Changing a minibinder against thioredoxin H1

The target is thioredoxin H1 from Cannabaceae.

Target sequence: MLINKNKLILKFLYYLKLCVRVSNKDKKKTKKDYLHVINCDTIEIWNKQFQKANESKSLMIINFTASWCGPCRRINPFYRELAKKFPNVIFLEVDVDELMSVAEDWTVEAMPTFLFLKEGNIVDKMVGSREEELHHIIQSNISTSAEPSSSSHII

Starting binder: LSQEAKDLALSILFQITMVLRKFLRLEKAGEPVTEELKDELREWIEIGKVMAERYRGTKYQPPFEAAVELFQVILKENA

Predicted structure:
């Protein structure tokens, strides 16, 4: 009786995987897009990118997406274009069906969710697929890097 | 099945999976299942039953049935 829970978890995950088909072949077809947006398809890749961004103090954006999310499919091309425009910003993509642990850790409840991080701290968040807002948030978080707050010895 | 029906099934399965992961985090931490989580499990059991029937004969039926069975066992073991 008590031992059936673990078998049922594996059964559920097996059937879920048959329904959610994220193929590496499909990702390889878009090598150009792959160059500018980092797809975190393993926890190891996620941890590496998270540490790298924290050490470099770069703005990091996490696009939590899913293949079944219509709004995600519509905004993701724009997200990839933004990655080309802002080469000093780290653009990550996390498919919530591949890395549910990361989606859970960051309390992602709806898709798409864009988290904006600096040094491991959330500096902004957007839920939804609004292209103009996404662009503005990026610009707001990179445009002040050399301003008076860093040169506070002026009184 | 239309793309919208497929998207709906997968969106619901995602939410079911997130509920399962809430339980697994508590279990790993050795913490008791909260009454709020038990209420979520009961709600998702009923949704899963409706979805299993709605998607009868498709590849989406088995994961809904598996989730219902799993959540029923979790509730029984944590009553």
């Amino acid at each position: 009786m008590l031992i059936n829970k673990n078998k049922l978890i594996l059964k559920f995950l097996y059937y879920l995987k048959l329904c959610v088909r994220v193929s590496n072949k499909d990702k390889k077809k878009t090598k150009k897009d792959y160059l500018h947006v980092i797809n975190c398809d393993t926890i190891e890749i996620w941890n590496k990118q998270f540490q790298k961004a924290n050490e470099s103090k770069s703005l990091m954006i996490i696009n939590f997406t899913a293949s079944w999310c219509g709004p995600c499919r519509r905004i993701n091309p724009f997200y990839r274009e933004l990655a080309k425009k802002f080469p000093n910003v780290i653009f990550l993509e996390v498919d919530v069906d591949e890395l549910m642990s990361v989606a859970e850790d960051w309390t992602v409840e709806a898709m798409p969710t864009f988290l904006f991080l600096k040094e491991g701290n959330i500096v902004d968040k957007m839920v939804g697929s609004r292209e103009e807002e996404l662009h503005h948030i990026i610009q707001s978080n990179i445009s002040t890097s050399a301003e008076p707050s860093s040169s506070s010895h002026i009184i | 099945l239309s793309q919208e029906a497929k998207d709906l099934a997968l969106s619901i399965l995602f939410q079911i999976t997130m509920v399962l992961r809430k339980f697994l985090r508590l279990e790993k931490a050795g913490e008791p299942v909260t009454e709020e989580l038990k209420d979520e499990l009961r709600e998702w059991i009923e949704i899963g039953k409706v979805m299993a029937e709605r998607y009868r004969g498709t590849k989406y039926q088995p994961p809904f049935e598996a989730a219902v069975e799993l959540f029923q066992v979790i509730l029984k073991e944590n009553a």

Every structure and binding outcome here comes from computation, and none has been measured.

The first mutant combines Gln3→Tyr and Phe14→Ile, and predicted binding weakens sharply. In the binder's first helix, Gln3 only grazes target Arg73, whereas Phe14 sits among target Trp68, Val96, Met100 and Met111. The mutant cannot be placed reliably on the target, so its contacts are unknown. Isoleucine may be too small for that hydrophobic patch, though both changes could contribute. The starting design remains the running best.

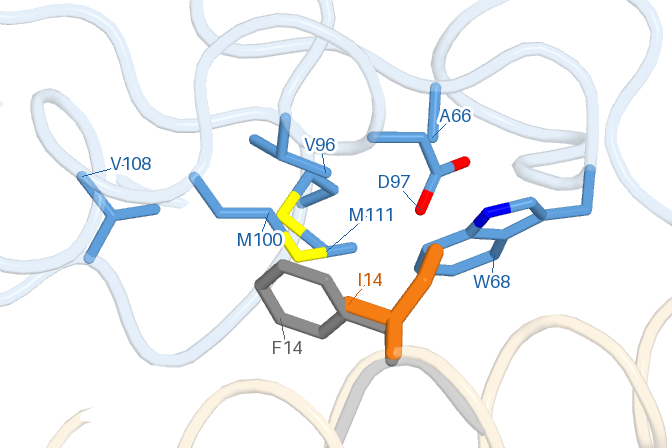
Phe14→Ile is laid onto the earlier design's pose near target Trp68, Val96, Met100 and Met111, with the old side chain gray, the new one orange and target residues blue. Here and below, any dashes link polar atoms that lie close in one sampled model; the discussion ignores those that don't recur across predictions.

Carrying Arg21→Tyr and Arg25→Tyr, the binder is predicted to attach much less firmly. Both arginines, a turn apart in the first helix, form salt bridges with target Glu104, and Arg21 also lies against target Met100. No dependable model of the complex emerges. Tyrosine is uncharged, so losing the attraction to Glu104 is a likely cause. Both arginines stay.

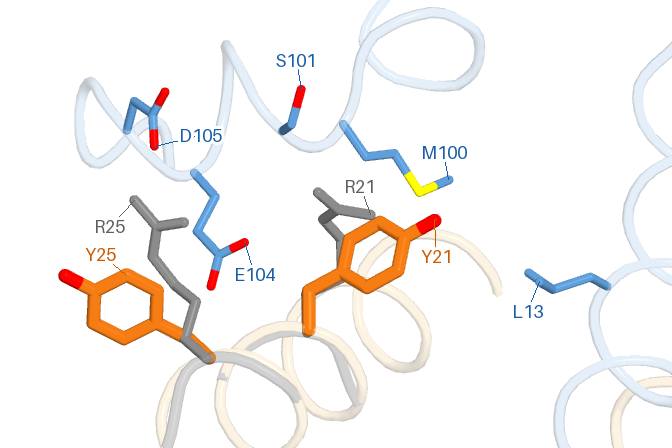
Arg21→Tyr and Arg25→Tyr are laid onto the earlier design's pose near target Met100 and Glu104.

With Phe14→Asn and Leu24→Lys, the modelled association seems to deteriorate badly. Binder Leu24 only brushes target Ile9, while asparagine at 14 replaces a large ring with a small polar amide. The binding mode becomes uncertain. Asparagine probably covers the hydrophobic patch poorly, although the lysine's share cannot be separated. Neither change is kept.

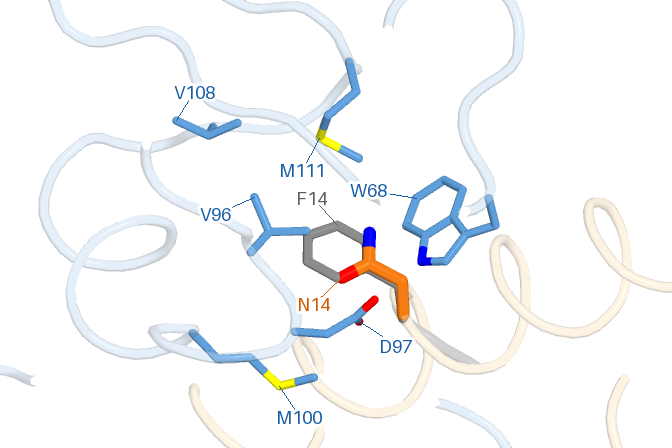
Phe14→Asn is laid onto the earlier design's pose near target Trp68, Val96, Met100 and Met111.

Leu10→Gln with Leu13→Phe may leave the binder about as potent as the running best, according to the prediction. Binder Leu10 touches target Cys19, Val20 and Trp68; glutamine keeps Trp68 and trades the other packing for a hydrogen bond to the Cys19 backbone. Phenylalanine at 13 retains the leucine's contact with target Leu16 and also reaches Cys19. Gains and losses may cancel, and the running best is unchanged.

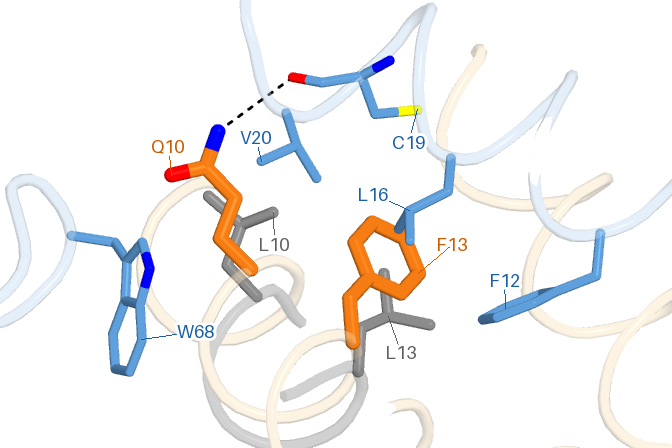
Leu10→Gln and Leu13→Phe are shown with target Leu16, Cys19, Val20 and Trp68.

In this binder, Ser11→Tyr with Phe14→Trp greatly boosts predicted binding. Tyrosine, like the serine before it, touches target Trp68. Tryptophan at 14 keeps target Trp68, Val96 and Met111 but gives up Met100. The contact partners alone do not explain the gain, though larger rings plausibly bury more hydrophobic surface. This mutant becomes the running best.

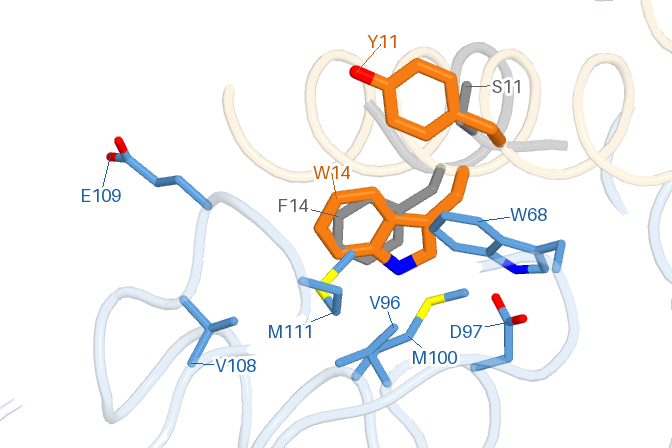
Ser11→Tyr and Phe14→Trp are shown with target Trp68, Val96, Met100 and Met111.

Applied to this binder, Leu10→Gln with Ala66→Thr is predicted to be beneficial. Glutamine stays against target Trp68 but loses the leucine's contact with target Cys19. In the binder's third helix, threonine keeps the alanine's contacts with target Lys11 and Phe12 and adds Leu8, while binder Glu69 loses its salt bridge to Lys11. The larger threonine may fill space along the target helix, but neither change is tested alone. Both join the running best.

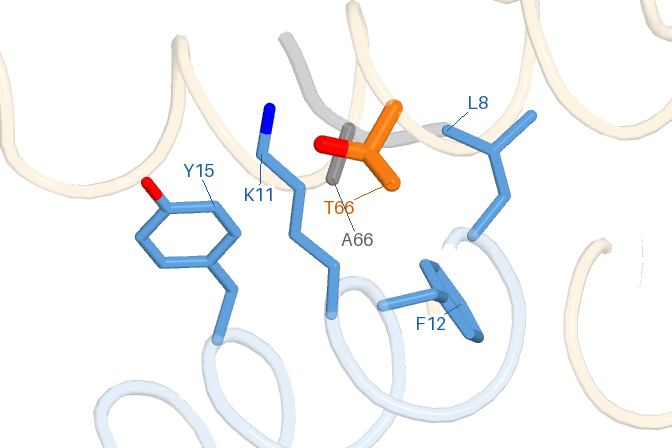
Ala66→Thr is shown with target Leu8, Lys11, Phe12 and Tyr15.

With Ile16→Thr and Tyr60→Phe, predicted binding holds about steady. Binder residue 16 still touches target Phe12, and residue 60 still touches target Cys19, suggesting that the tyrosine's hydroxyl is dispensable. Elsewhere, binder Gln10 and Tyr11 gain hydrogen bonds to the backbones of target Cys19 and Glu109, respectively, and Tyr11 reaches target Met111. These additions bring no clear advantage, so the running best stands.

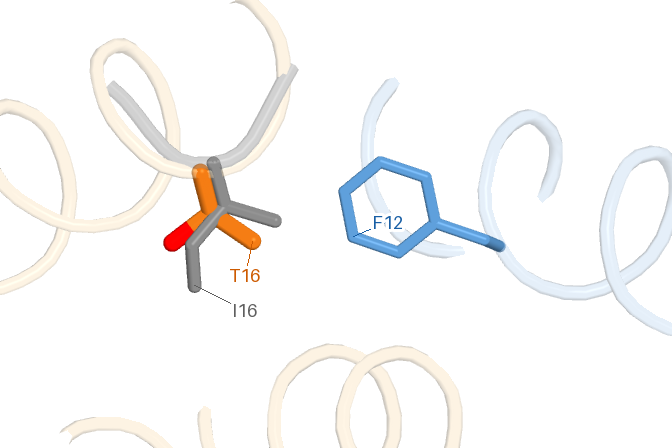
Ile16→Thr is shown with target Phe12.

Carrying Tyr11→Trp and Tyr60→Ile, the binder is expected to attach far less firmly. Tryptophan still meets target Trp68, but isoleucine hardly reaches target Cys19, on which the tyrosine rests. Binder Lys59 also loses Cys19, and binder Arg21 loses its packing against target Glu104. Removing the ring at 60 may loosen this region, or the bulkier residue at 11 may shift the binder. The pair is dropped.

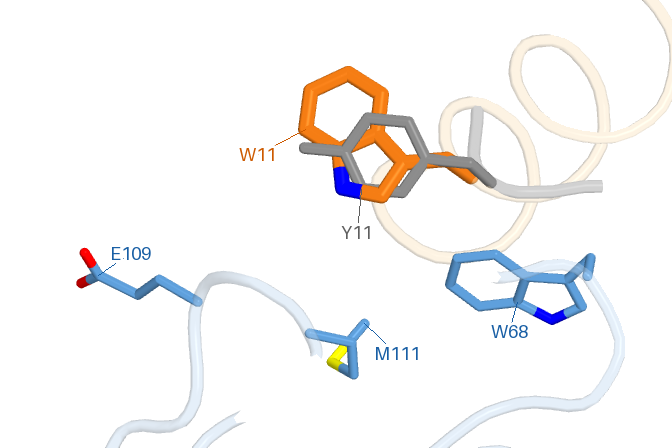
Tyr11→Trp is shown with target Trp68, Glu109 and Met111.

With Gln10→Ala and Glu77→Asp, the modelled association seems to hold. Alanine touches target Trp68 as glutamine does, so the amide appears unnecessary. Near the binder's end, Glu77 only skims target Met1, Leu2 and Lys5, and the shorter aspartate makes no lasting contact, probably a small sacrifice. The running best keeps Gln10 and Glu77.

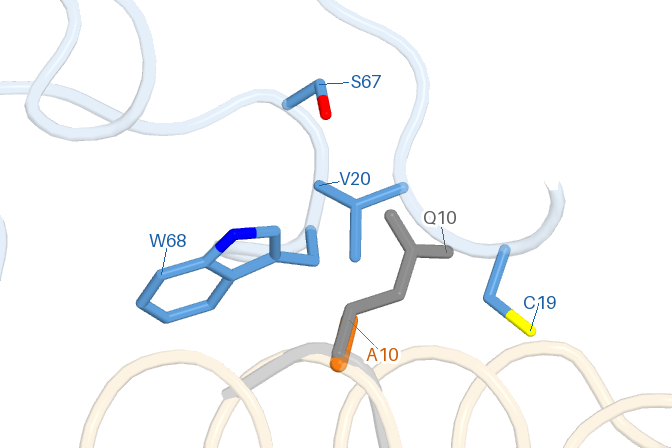
Gln10→Ala is shown with target Cys19, Val20, Ser67 and Trp68.

Tyr11→Ser with Glu77→Asn may render the binder, as modelled, about equally potent. Serine still meets target Trp68, and asparagine only grazes target Leu2, the glutamate's contacts being faint already. Binder Thr66 loses target Leu8, and binder Ile74 loses target Lys5. Because restoring Ser11 appears to cost little, Trp14 probably supplies most of the earlier gain from that pair, although the change at 77 clouds the comparison. Neither change is adopted.

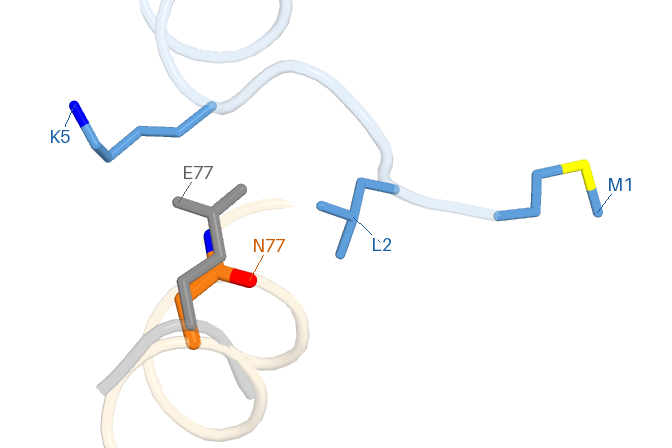
Glu77→Asn is shown with target Met1, Leu2 and Lys5.

In this binder, Leu13→Gln with Leu70→Asn strongly reduces predicted binding. Binder Leu13 lies against target Leu16 and Cys19, and binder Leu70 against target Lys5, Leu8 and Ile9. The mutant finds no trustworthy position on the target. Both changes put amides on largely hydrophobic surfaces, where shedding their water is likely to be costly. The leucines stay.

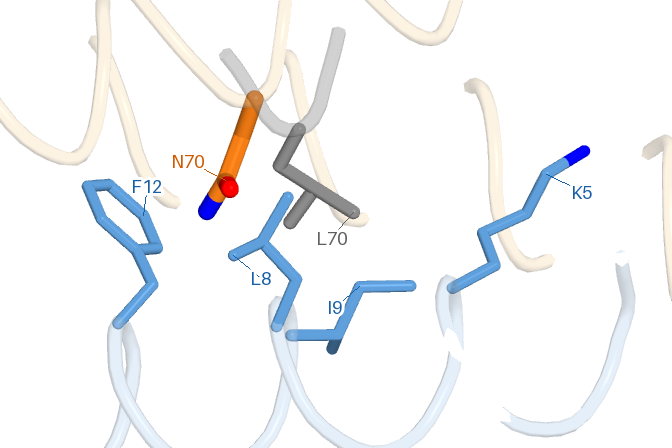
Leu70→Asn is shown with target Lys5, Leu8, Ile9 and Phe12.

Applied to this binder, Gln10→Arg with Leu70→Asn is predicted to be highly detrimental. Arginine keeps target Trp68 and adds a hydrogen bond to target Ser67 and a salt bridge to target Asp97. Asparagine still touches target Leu8 and Ile9 and hydrogen-bonds to their backbones, but target Lys5 loses contact with binder residues 23, 70 and 74. New polar bonds need not repay lost packing. Asn70, shared with the previous mutant, is the likelier cause, and the pair is set aside.

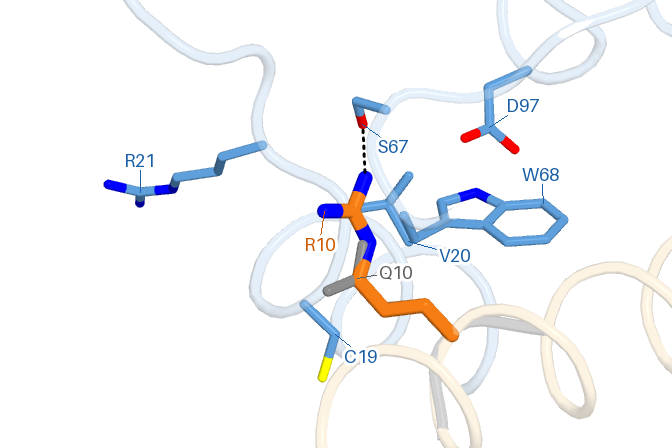
Gln10→Arg is shown with target Ser67, Trp68 and Asp97.

With Leu13→Lys and Arg21→Ser, predicted binding weakens greatly. Lysine gives up the leucine's packing against target Leu16 and Cys19, merely brushing Phe12, Tyr15 and Cys19. Serine hydrogen-bonds to target Glu104 but lacks the arginine's salt bridge and its contact with target Met100. Binder Lys59 and Tyr60 also lose Cys19, and binder Pro63 loses Phe12. Either a charge on the hydrophobic helix or the missing salt bridge could be responsible. The running best stands.

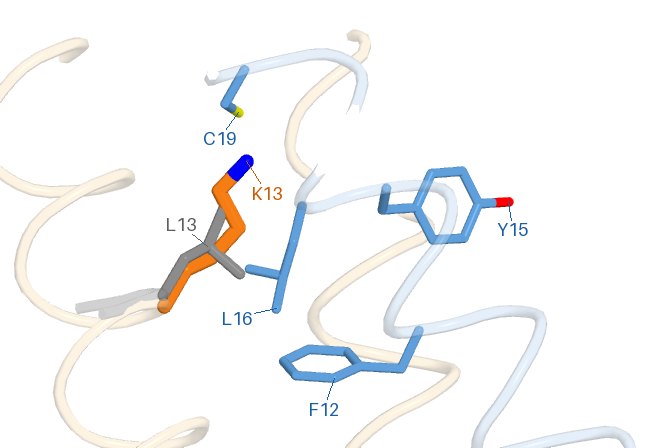
Leu13→Lys is shown with target Phe12, Tyr15, Leu16 and Cys19.

Carrying Gln10→Glu and Lys59→Glu, the binder is expected to attach much less firmly. In the running best, Gln10 touches target Trp68, and Lys59, in a binder loop, touches target Cys19. The mutant's placement is too uncertain to read contacts from. Carboxylates may be hard to bury beside these uncharged residues, but the cause is unresolved. Neither is kept.

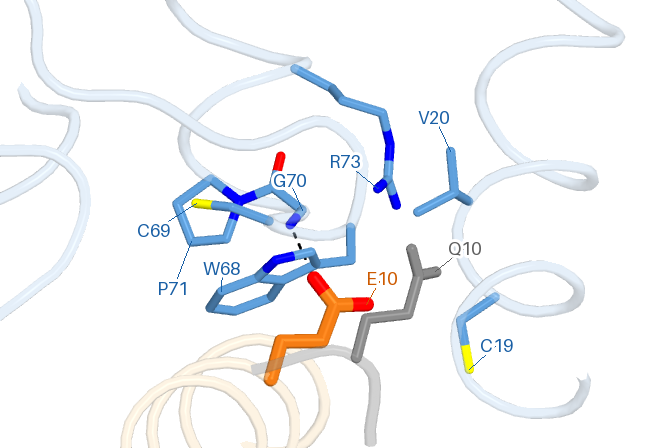
Gln10→Glu is shown with target Cys19, Val20 and Trp68.

With Glu27→Arg and Glu69→Asp, the predicted association seems to hold. Binder Glu27 forms a salt bridge with target Lys5; arginine instead brings a like charge near it and hydrogen-bonds to target Asn6. Aspartate at 69 keeps the contact with target Leu8, while binder Val73 loses Lys5. The salt bridge thus seems expendable, perhaps because water screens charges at the interface's edge. The running best is unchanged.

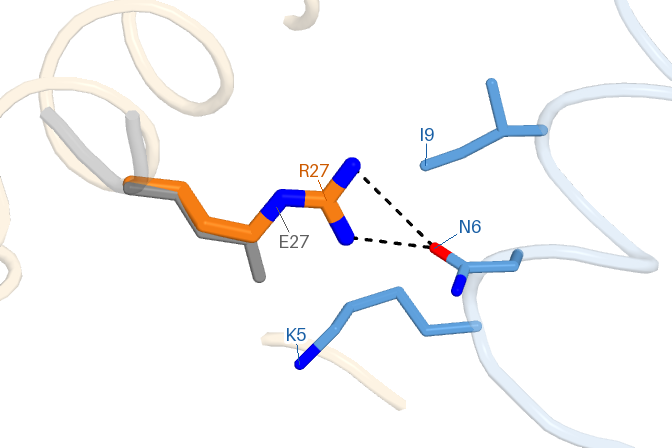
Glu27→Arg is shown with target Lys5, Asn6 and Ile9.

Trp14→Leu with Pro62→Phe may render the binder far less potent, by prediction. In the running best, Trp14 nestles against target Trp68, Val96 and Met111 and hydrogen-bonds to the Val96 backbone, while Pro62 rests on target Tyr15. No reliable complex is obtained. Leucine lacks both the ring and its hydrogen-bond donor, echoing the earlier losses with smaller residues at 14, though phenylalanine could also crowd Tyr15. Both changes are discarded.

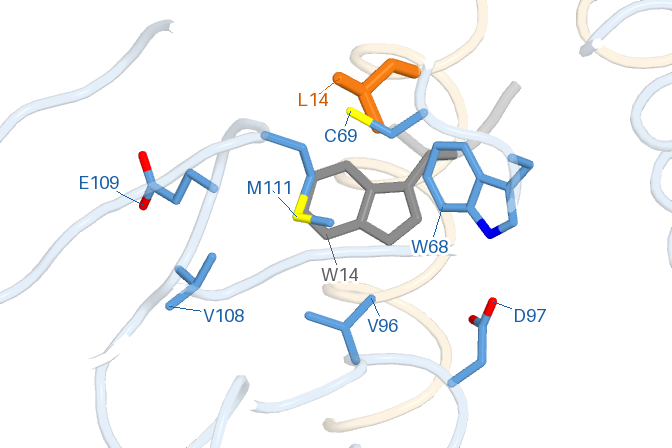
Trp14→Leu is shown with target Trp68, Val96 and Met111.

In this binder, Asp7→Trp with Tyr60→Leu sharply reduces predicted binding. Tryptophan keeps the aspartate's contact with target Trp68 and lies against target Arg73, but the salt bridge to Arg73 is gone. Leucine still touches target Cys19, yet binder Lys59 loses Cys19 and binder Pro63 loses target Phe12. The lost charge pair may matter, as may the ring at 60, since Lys59 also lets go in the mutant with Ile60. The pair is not kept.

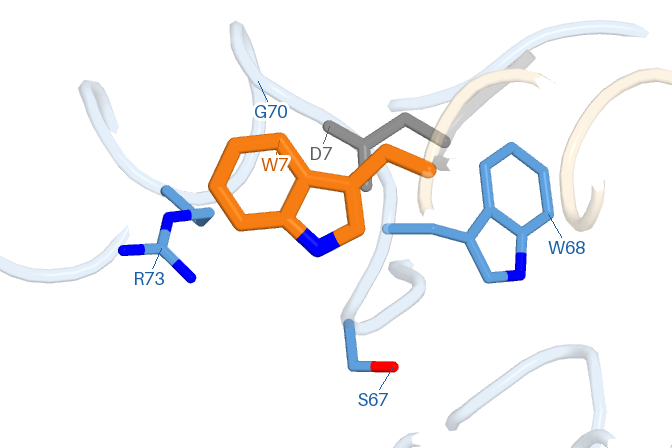
Asp7→Trp is shown with target Trp68 and Arg73.

Applied to this binder, Phe23→Tyr with Pro63→Asp is predicted to be strongly detrimental. Tyrosine keeps the phenylalanine's contact with target Lys5 and adds a hydrogen bond to it. Aspartate retains target Tyr15 and hydrogen-bonds to the backbone of target Leu16, but loses the proline's contact with target Phe12. Binder Thr66 and Ile74 also lose target Leu8 and Lys5, respectively. A charge beside those aromatic rings is the more plausible cause, though it is not isolated. The running best stands.

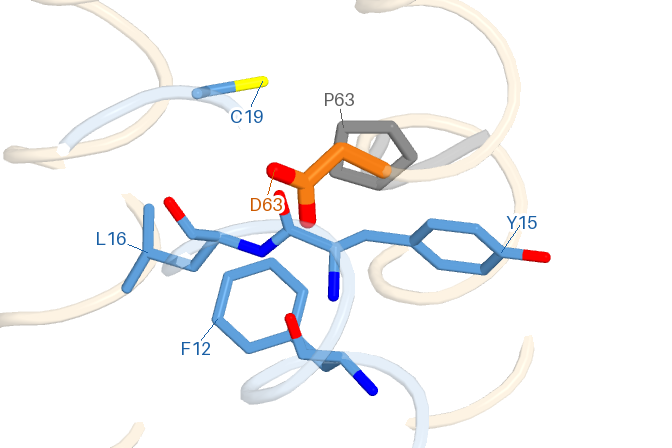
Pro63→Asp is shown with target Phe12, Tyr15, Leu16 and Cys19.

The best design overall carries Leu10→Gln, Ser11→Tyr, Phe14→Trp and Ala66→Thr. It is predicted to bind far better than the start, with a confidently modelled interface.

Final binder: LSQEAKDLAQYILWQITMVLRKFLRLEKAGEPVTEELKDELREWIEIGKVMAERYRGTKYQPPFETAVELFQVILKENA

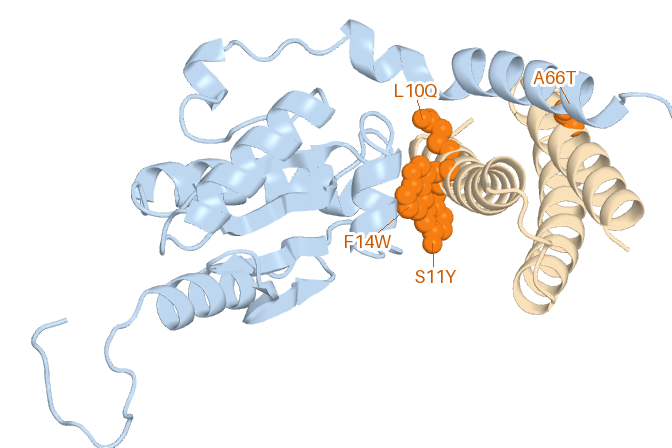
The whole final complex shows the target in pale blue, the binder in pale orange and the side chains that differ from the start as orange spheres.

Because every mutant pairs two changes, the lessons for single positions are inferences. The predictions favor a large aromatic residue at binder position 14, preferably tryptophan, against target Trp68, Val96 and Met111. Along the target helix running through Leu8, Ile9, Phe12, Tyr15, Leu16 and Cys19, they favor mostly nonpolar binder side chains: leucine or phenylalanine at 13, an aromatic ring at 60, proline at 62 and 63, and leucine at 70, with threonine fitting at 66. They also favor keeping binder Arg21 and Arg25 opposite target Glu104, and binder Asp7 opposite target Arg73.

Binder positions 16, 27, 69 and 77 tolerate the changes tried, position 11 accepts serine or tyrosine, and position 10 accepts leucine, glutamine or alanine. The predictions argue against shrinking residue 14, removing the ring at 60, making 10 or 59 acidic, and placing polar or charged side chains at 13, 63 or 70, even where these make new hydrogen bonds.